Researcher: The target is an ArsC/Spx/MgsR family protein from Lactococcus garvieae: MIYIYCDKSDNRFQKSVVWLQDHKLDFSIINPRSITTDLIFQALRVSENGFDDLLIPFEKMSSEKKEIYQFFCDDSMPVSTLLSVLRYTPMLMKSPMIFDDKNLMTGFDEYEIRKFLPRAYRELTRFR

The starting nanobody, numbered sequentially: QVQLVESGGGLVQAGGSLRLSCAASGYTFDIGLMGWFRQAPGKEREGVAAMFPDTDLRLYADSVKGRFTISRDKGKNTVYLQMDSLKPEDTATYYCAALGEGDDGEERLHWGQGTQVTVSS

Folding the sequences together gives this model.
């Protein structure tokens, strides 16, 4: 199952949805109220760089988000606790975030999104 | 439209106790978190305690663990900070904060005006 987490519907979210629909891929949309610790953990497991792939870089956060991050996100915190914090502070995560059991993409990139295609589909399009 | 009103600050001797209250109005009950921050003169504002909806998760700054307890009143948008075993280092302006949707649909951190806590030795 492909999941799309989106904080706000923006141009990159809309491009991602259209692309998946055009390629007839099934997906589920997750918003801040429906995100769960299990879904955040799924994205974490397929990330290359752990939480750095999920979180907005600190220096790019607004001053309000920096205050939330500095108090609620601690490097010594157990992973399970940080997942629970992020469930209730989802504005600290990158958006859109697209993931399945094998892949994670944040934002929209027309080349990176192709990794969500079935292997058979990718082989056919490569030889065409 | 969102208003946060703190109360319960004052002057207290070291080792004493205070209970702060924060009443929120103009909110729906589905805001993300409520908590307390503090700022001493010449220092950056720091988080003190926070609690989340629909969970027993509560976060405390290391400097207040075991001495401060955050709680809320069910059915009302009111959060409390029980401060026990107060130290002069706890002297600060205490601010209530809440995460919620603003008028423009953006998640915003809303702040109260603050209440002064002074702990004398």
């Amino acid at each position: 199952m492909i999941y799309i987490y989106c904080d706000k519907s923006d141009n990159r979210f809309q491009k991602s949805v259209v692309w998946l629909q055009d390629h007839k891929l099934d997906f589920s949309i997750i918003n801040p109220r429906s995100i769960t610790t299990d879904l955040i953990f799924q994205a974490l497991r397929v990330s290359e760089n752990g939480f750095d792939d999920l979180l907005i870089p600190f220096e790019k956060m607004s001053s309000e988000k920096k205050e939330i991050y500095q108090f609620f996100c601690d490097d010594s915190m157990p992973v399970s606790t940080l997942l629970s914090v992020l469930r209730y502070t989802p504005m600290l995560m990158k958006s859109p975030m697209i993931f399945d059991d094998k892949n994670l993409m944040t934002g929209f990139d027309e080349y990176e999104i192709r990794k969500f295609l079935p292997r058979a589909y990718r082989e056919l399009t490569r030889f065409r | 439209q969102v208003q946060l009103v703190e109360s319960g600050g004052g002057l207290v001797q070291a080792g004493g106790s205070l209970r702060l209250s924060c009443a929120a109005s103009g909110y729906t009950f589905d805001i993300g978190l409520m908590g307390w921050f503090r700022q001493a003169p010449g220092k950056e504002r720091e988080g003190v305690a926070a609690m989340f909806p629909d969970t027993d998760l509560r976060l405390y700054a290391d400097s207040v663990k075991g001495r401060f307890t955050i709680s809320r009143d069910k059915g009302k948008n009111t959060v409390y900070l029980q401060m026990d075993s107060l130290k002069p280092e706890d002297t600060a302006t205490y601010y209530c904060a809440a995460l919620g949707e603003g008028d423009d649909g953006e998640e915003r951190l809303h702040w109260g005006q603050g209440t002064q806590v002074t702990v004398s030795s």

Modeller: All structures and binding changes here are computed predictions, not observations.

Researcher: Which way does affinity move with E to M at position 101 and E to Q at 107?

Modeller: Upward, in the prediction, so this variant becomes the template. In CDR3, E101 only grazed target R33, whereas M101 packs against P32 and R33. Position 107 had no steady contact; its new amide hydrogen-bonds to the target backbone at Y88 and M91 and rests on P90 and M91. Either substitution could contribute.

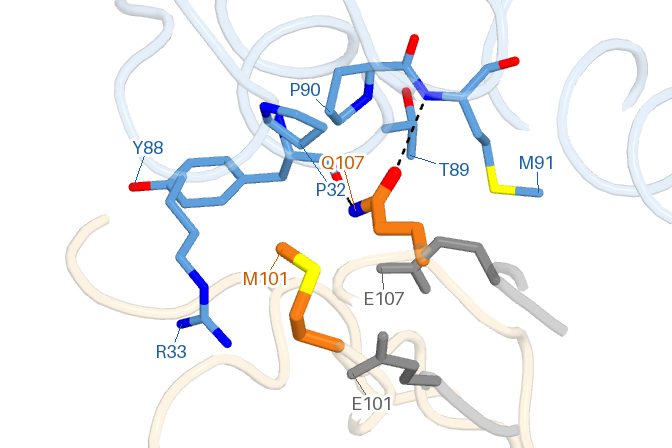
E to M at 101 and E to Q at 107, with old side chains gray, new ones orange, and target P32, R33 and Y88 to M91 blue. In every panel, a dashed line is a polar contact in that particular model; the description keeps to bonds found in a majority of the models.

Researcher: Are L to I at position 57 and L to D at 59 deleterious?

Modeller: Yes, severely, by prediction. These CDR2 leucines lay against target T81 and F72, respectively, and the variant has no reliable docked arrangement. Putting a charge against an aromatic ring is a plausible cause.

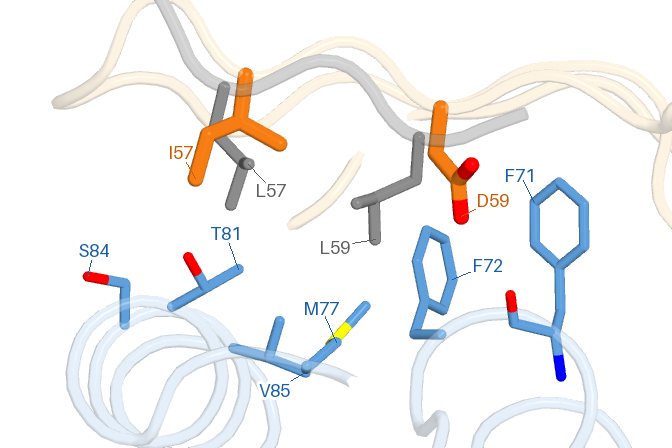
The substitutions at 57 and 59, with target F72, M77 and T81.

Researcher: I'm worried about M to W at position 101 and L to R at 109. Should I be?

Modeller: Yes, predicted binding worsens. W101 adds target P90 to its contacts, and R109 in CDR3 trades a backbone hydrogen bond to target E64 for a salt bridge with E67. But binder L99 loses target T89, and Q107 loses its bond to M91. The larger side chains may displace the loop.

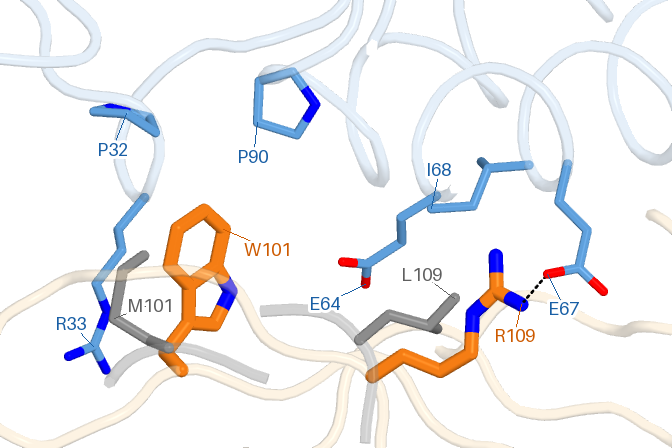
The substitutions at 101 and 109, with target P32, R33, E67 and P90.

Researcher: Where does affinity go with L to H at position 33 and F to N at 52?

Modeller: Sharply downward, as modelled. In CDR1, H33 leaves target F72 and hydrogen-bonds to the Y88 backbone. In CDR2, N52 keeps target Y88 but loses V85, and binder P53 and L57 lose contacts too. This hydrophobic patch probably suits polar replacements poorly.

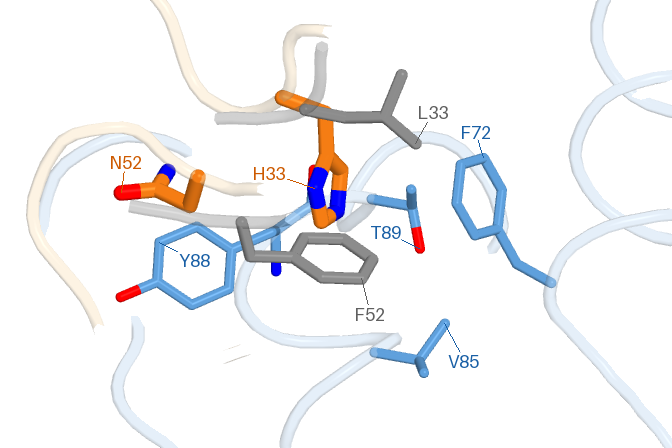
The substitutions at 33 and 52, with target F72, V85 and Y88.

Researcher: Do F to I at position 52 and T to I at 55 harm binding?

Modeller: No, they are predicted to help, and both enter the template. I52 still covers target V85 and Y88, so a ring appears unnecessary. T55 had no steady partner, but I55 packs against Y88, which binder P53 releases. Binder G102 also gains a backbone hydrogen bond to target R33.

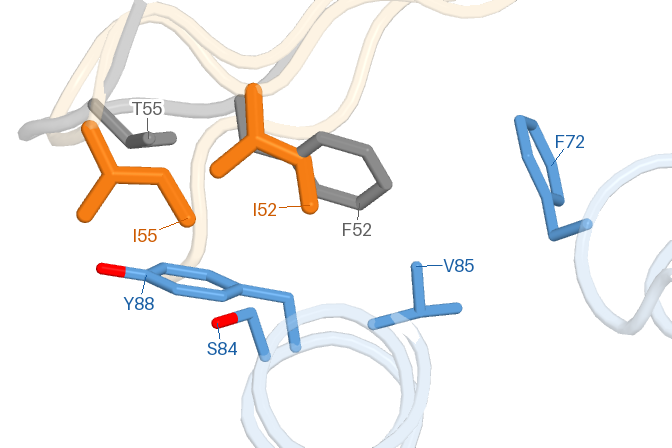
The substitutions at 52 and 55, with target V85 and Y88.

Researcher: Should I worry about I to V at position 52 and L to Y at 109?

Modeller: Yes, binding is expected to fall steeply. Valine, one carbon shorter, no longer reaches target V85. Y109 still lies against target E64 and I68, but without the backbone hydrogen bond. Both losses may matter.

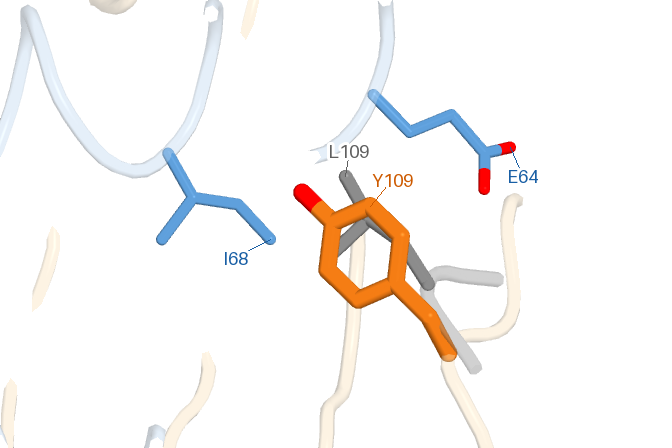
L to Y at 109, with target E64 and I68.

Researcher: How does affinity shift with M to Q at position 101 and E to D at 106?

Modeller: Far downward, by prediction. Q101 hydrogen-bonds to target R33 but gives up methionine's packing. The shorter D106 in CDR3 loses the salt bridge to target K8. Hydrogen bonds from binder G102 and Q107 also vanish, suggesting the whole loop is disturbed.

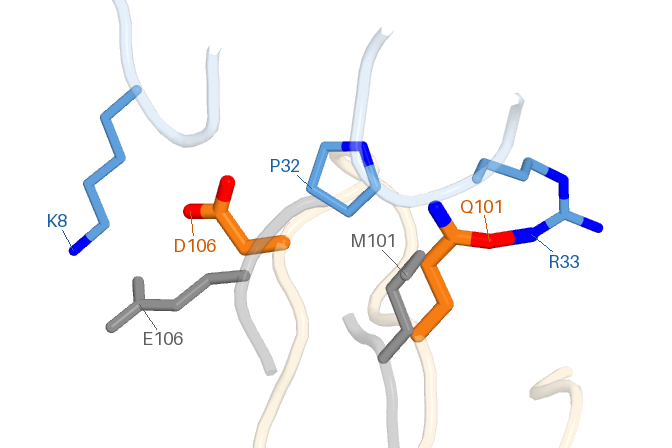
The substitutions at 101 and 106, with target K8, P32 and R33.

Researcher: Are I to R at position 31 and L to F at 109 detrimental?

Modeller: Yes, computed binding weakens. Position 31 in CDR1 goes from no steady contact to brushing target Y88. F109 keeps the packing but loses the backbone bond to target E64, as arginine and tyrosine did. Leucine may simply fit best.

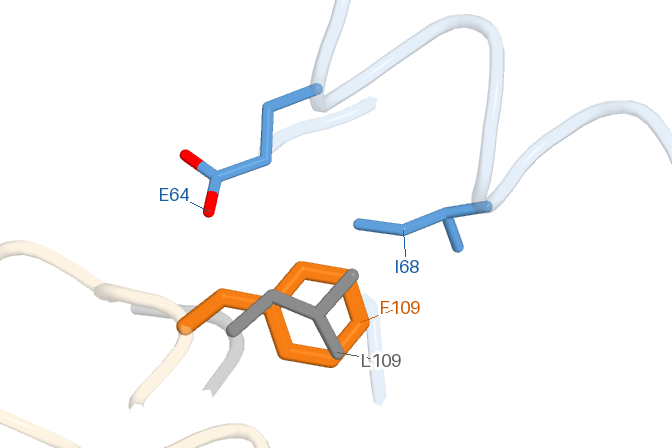
L to F at 109, with target E64 and I68.

Researcher: Could I to M at position 31 and M to E at 101 wreck binding?

Modeller: Yes, the predicted loss is large. Neither residue at 31 holds a contact. E101 abandons target P32 and R33 despite its complementary charge, and binder G102 and Q107 each lose a hydrogen bond. I infer that 101 needs nonpolar packing more than charge.

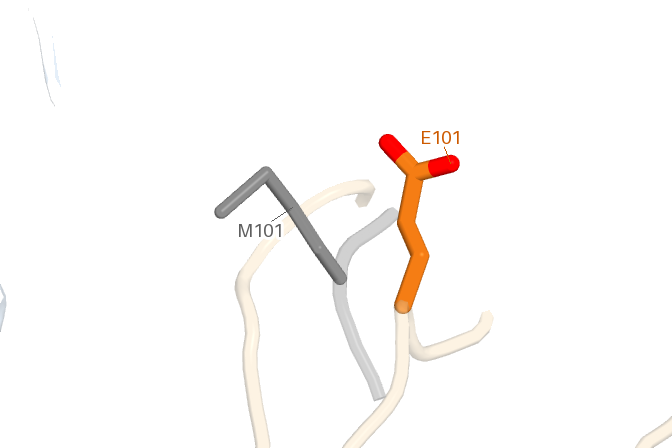
M to E at 101, with the old binder overlaid on the new pose and no target residue near enough to draw.

Researcher: Which way does affinity move with A to V at position 50 and L to I at 57?

Modeller: Essentially nowhere in the model, so the template stays. V50 in CDR2 keeps target F71 but loses F72, and I57 only skims T81 and V85. Isoleucine seems tolerable at 57, which points toward aspartate at 59 in the earlier collapse.

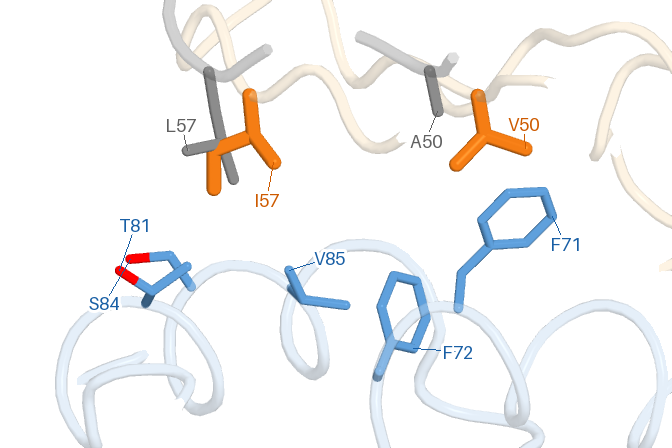
The substitutions at 50 and 57, with target F71, F72, T81 and V85.

Researcher: Are D to E at position 30 and G to D at 102 deleterious?

Modeller: No, they are predicted to be neutral and are not kept. E30 in CDR1 loses a salt bridge to target R33, and D102 swaps its backbone bond to R33 for a faint touch. Those links may be dispensable.

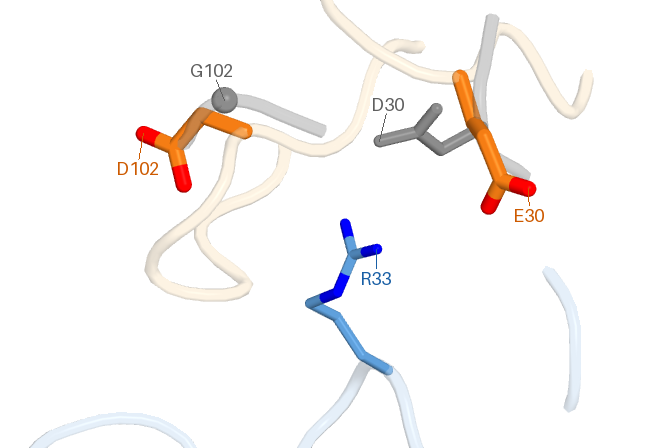
The substitutions at 30 and 102, with target R33.

Researcher: Should L to I at position 59 and L to D at 99 concern me?

Modeller: Yes, modelled binding is much worse. I59 keeps target F72 while exchanging M77 for F71. In CDR3, D99 loses leucine's packing on target T89 and M91, and binder M101 slips off P32. A carboxylate at a nonpolar site is the likelier problem.

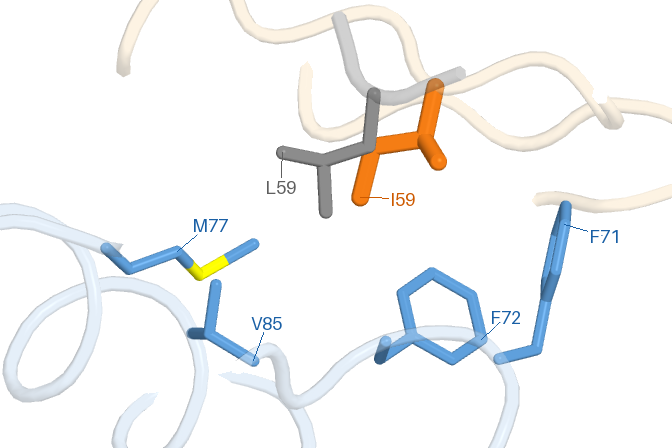
L to I at 59, with target F71, F72 and M77.

Researcher: What happens to affinity with I to Y at position 55 and Q to V at 107?

Modeller: It is predicted to drop heavily. Y55 keeps target Y88 and adds S84. V107 packs against target P32 and M91, but its side chain cannot hydrogen-bond to the Y88 and M91 backbone. Losing that anchor probably outweighs the new packing.

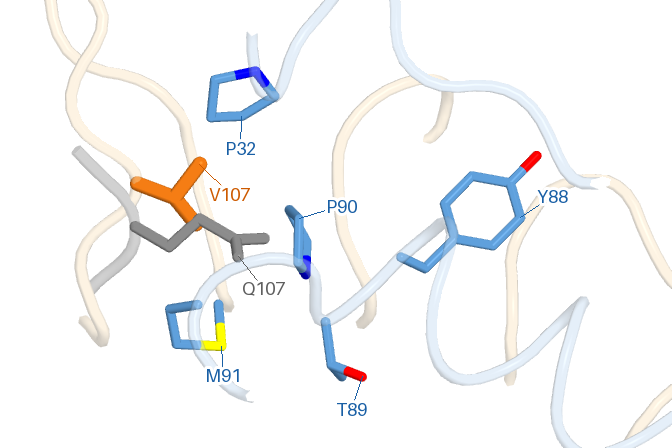
Q to V at 107, with target P32 and Y88 to M91.

Researcher: Do L to I at position 33 and D to E at 54 hurt binding?

Modeller: No, predicted binding improves, making this the template. I33 moves from target F72 to F71, and the longer E54 in CDR2 hydrogen-bonds to Y88, where aspartate only packed. Framework F37 and G47 gain contacts with target Q70, although binder A50 and L59 lose F71 and F72, respectively. The binder seems to resettle, so neither substitution alone earns the credit.

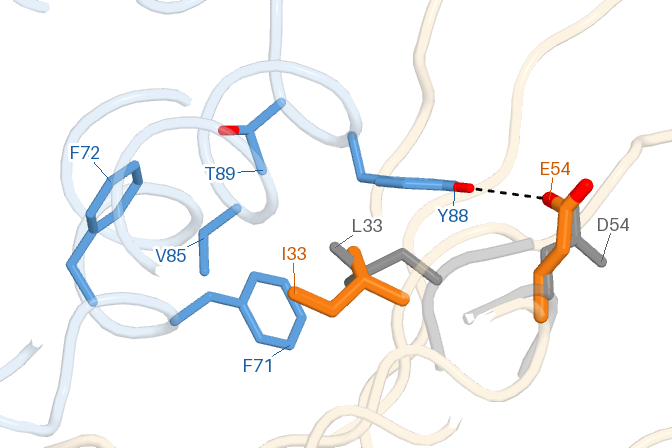
The substitutions at 33 and 54, with target F71, F72 and Y88.

Researcher: Should I worry about T to I at position 28 and D to E at 103?

Modeller: No, computed binding hardly changes, and the template stands. Position 28 in CDR1 has no steady partner either way, and both acids at 103 in CDR3 merely graze target R33.

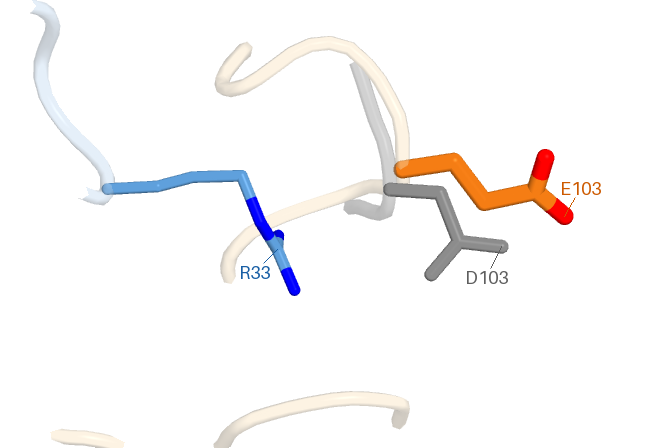
D to E at 103, with target R33.

Researcher: Where does affinity go with D to E at position 103 and E to D at 106?

Modeller: It stays put in the prediction, so neither is kept. E103 again skims target R33. In this template E106 is only loosely near target K8, so shortening it probably sacrifices little.

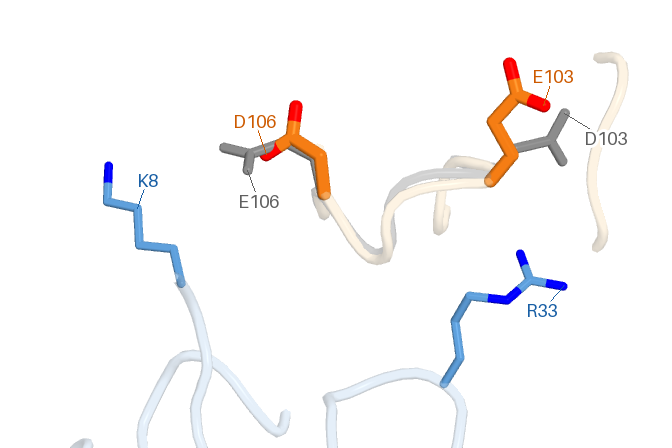
The substitutions at 103 and 106, with target K8 and R33.

Researcher: Are G to Q at position 32 and G to D at 102 harmful?

Modeller: No, the modelled effect is neutral, and the template remains. Q32 in CDR1 packs against target Y88, which glycine barely reached, and D102 retains the backbone bond to target R33. Binder G47 and L99 lose contacts, perhaps offsetting the gain.

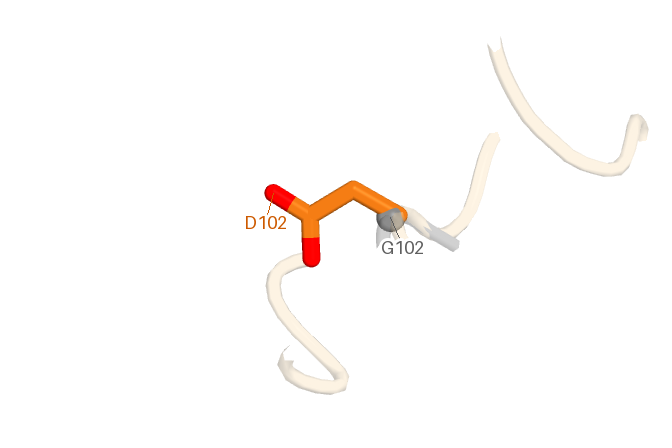
G to D at 102, with no target residue near enough to draw.

Researcher: Which design is best overall?

Modeller: The template carrying I33, I52, E54, I55, M101 and Q107. It is predicted to bind far better than the start, with a confidently modelled interface: QVQLVESGGGLVQAGGSLRLSCAASGYTFDIGIMGWFRQAPGKEREGVAAMIPEIDLRLYADSVKGRFTISRDKGKNTVYLQMDSLKPEDTATYYCAALGMGDDGEQRLHWGQGTQVTVSS

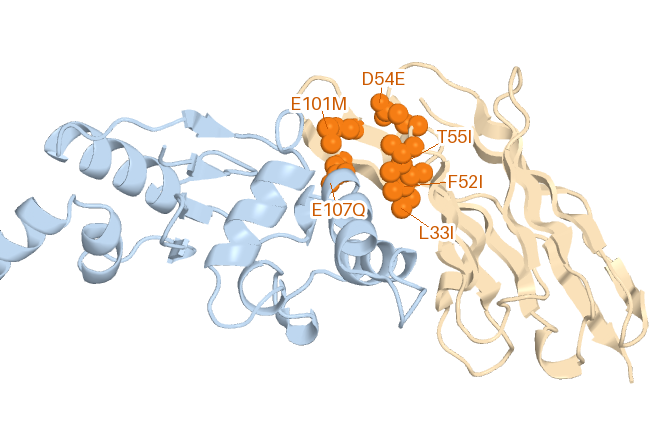
The final complex, with the target pale blue, the binder pale orange and the changed side chains as orange spheres.

Researcher: What does this target want from a binder?

Modeller: The predictions favor nonpolar packing secured by a few hydrogen bonds. In CDR3, that means leucine at 99 against target I68 and T89, methionine at 101 against P32 and R33, glutamine at 107 bonding to the Y88 and M91 backbone, and leucine at 109 beside E64 and I68. Elsewhere they favor isoleucine at 33 against target F71, isoleucine at 52 spanning V85 and Y88, glutamate at 54 bonding to Y88, and leucine at 59 against M77.

They argue against polar or charged residues at 52, 59, 99 and 101, valine at 52 or 107, and larger side chains at 109. Since every substitution came paired with another, these individual preferences remain inferences.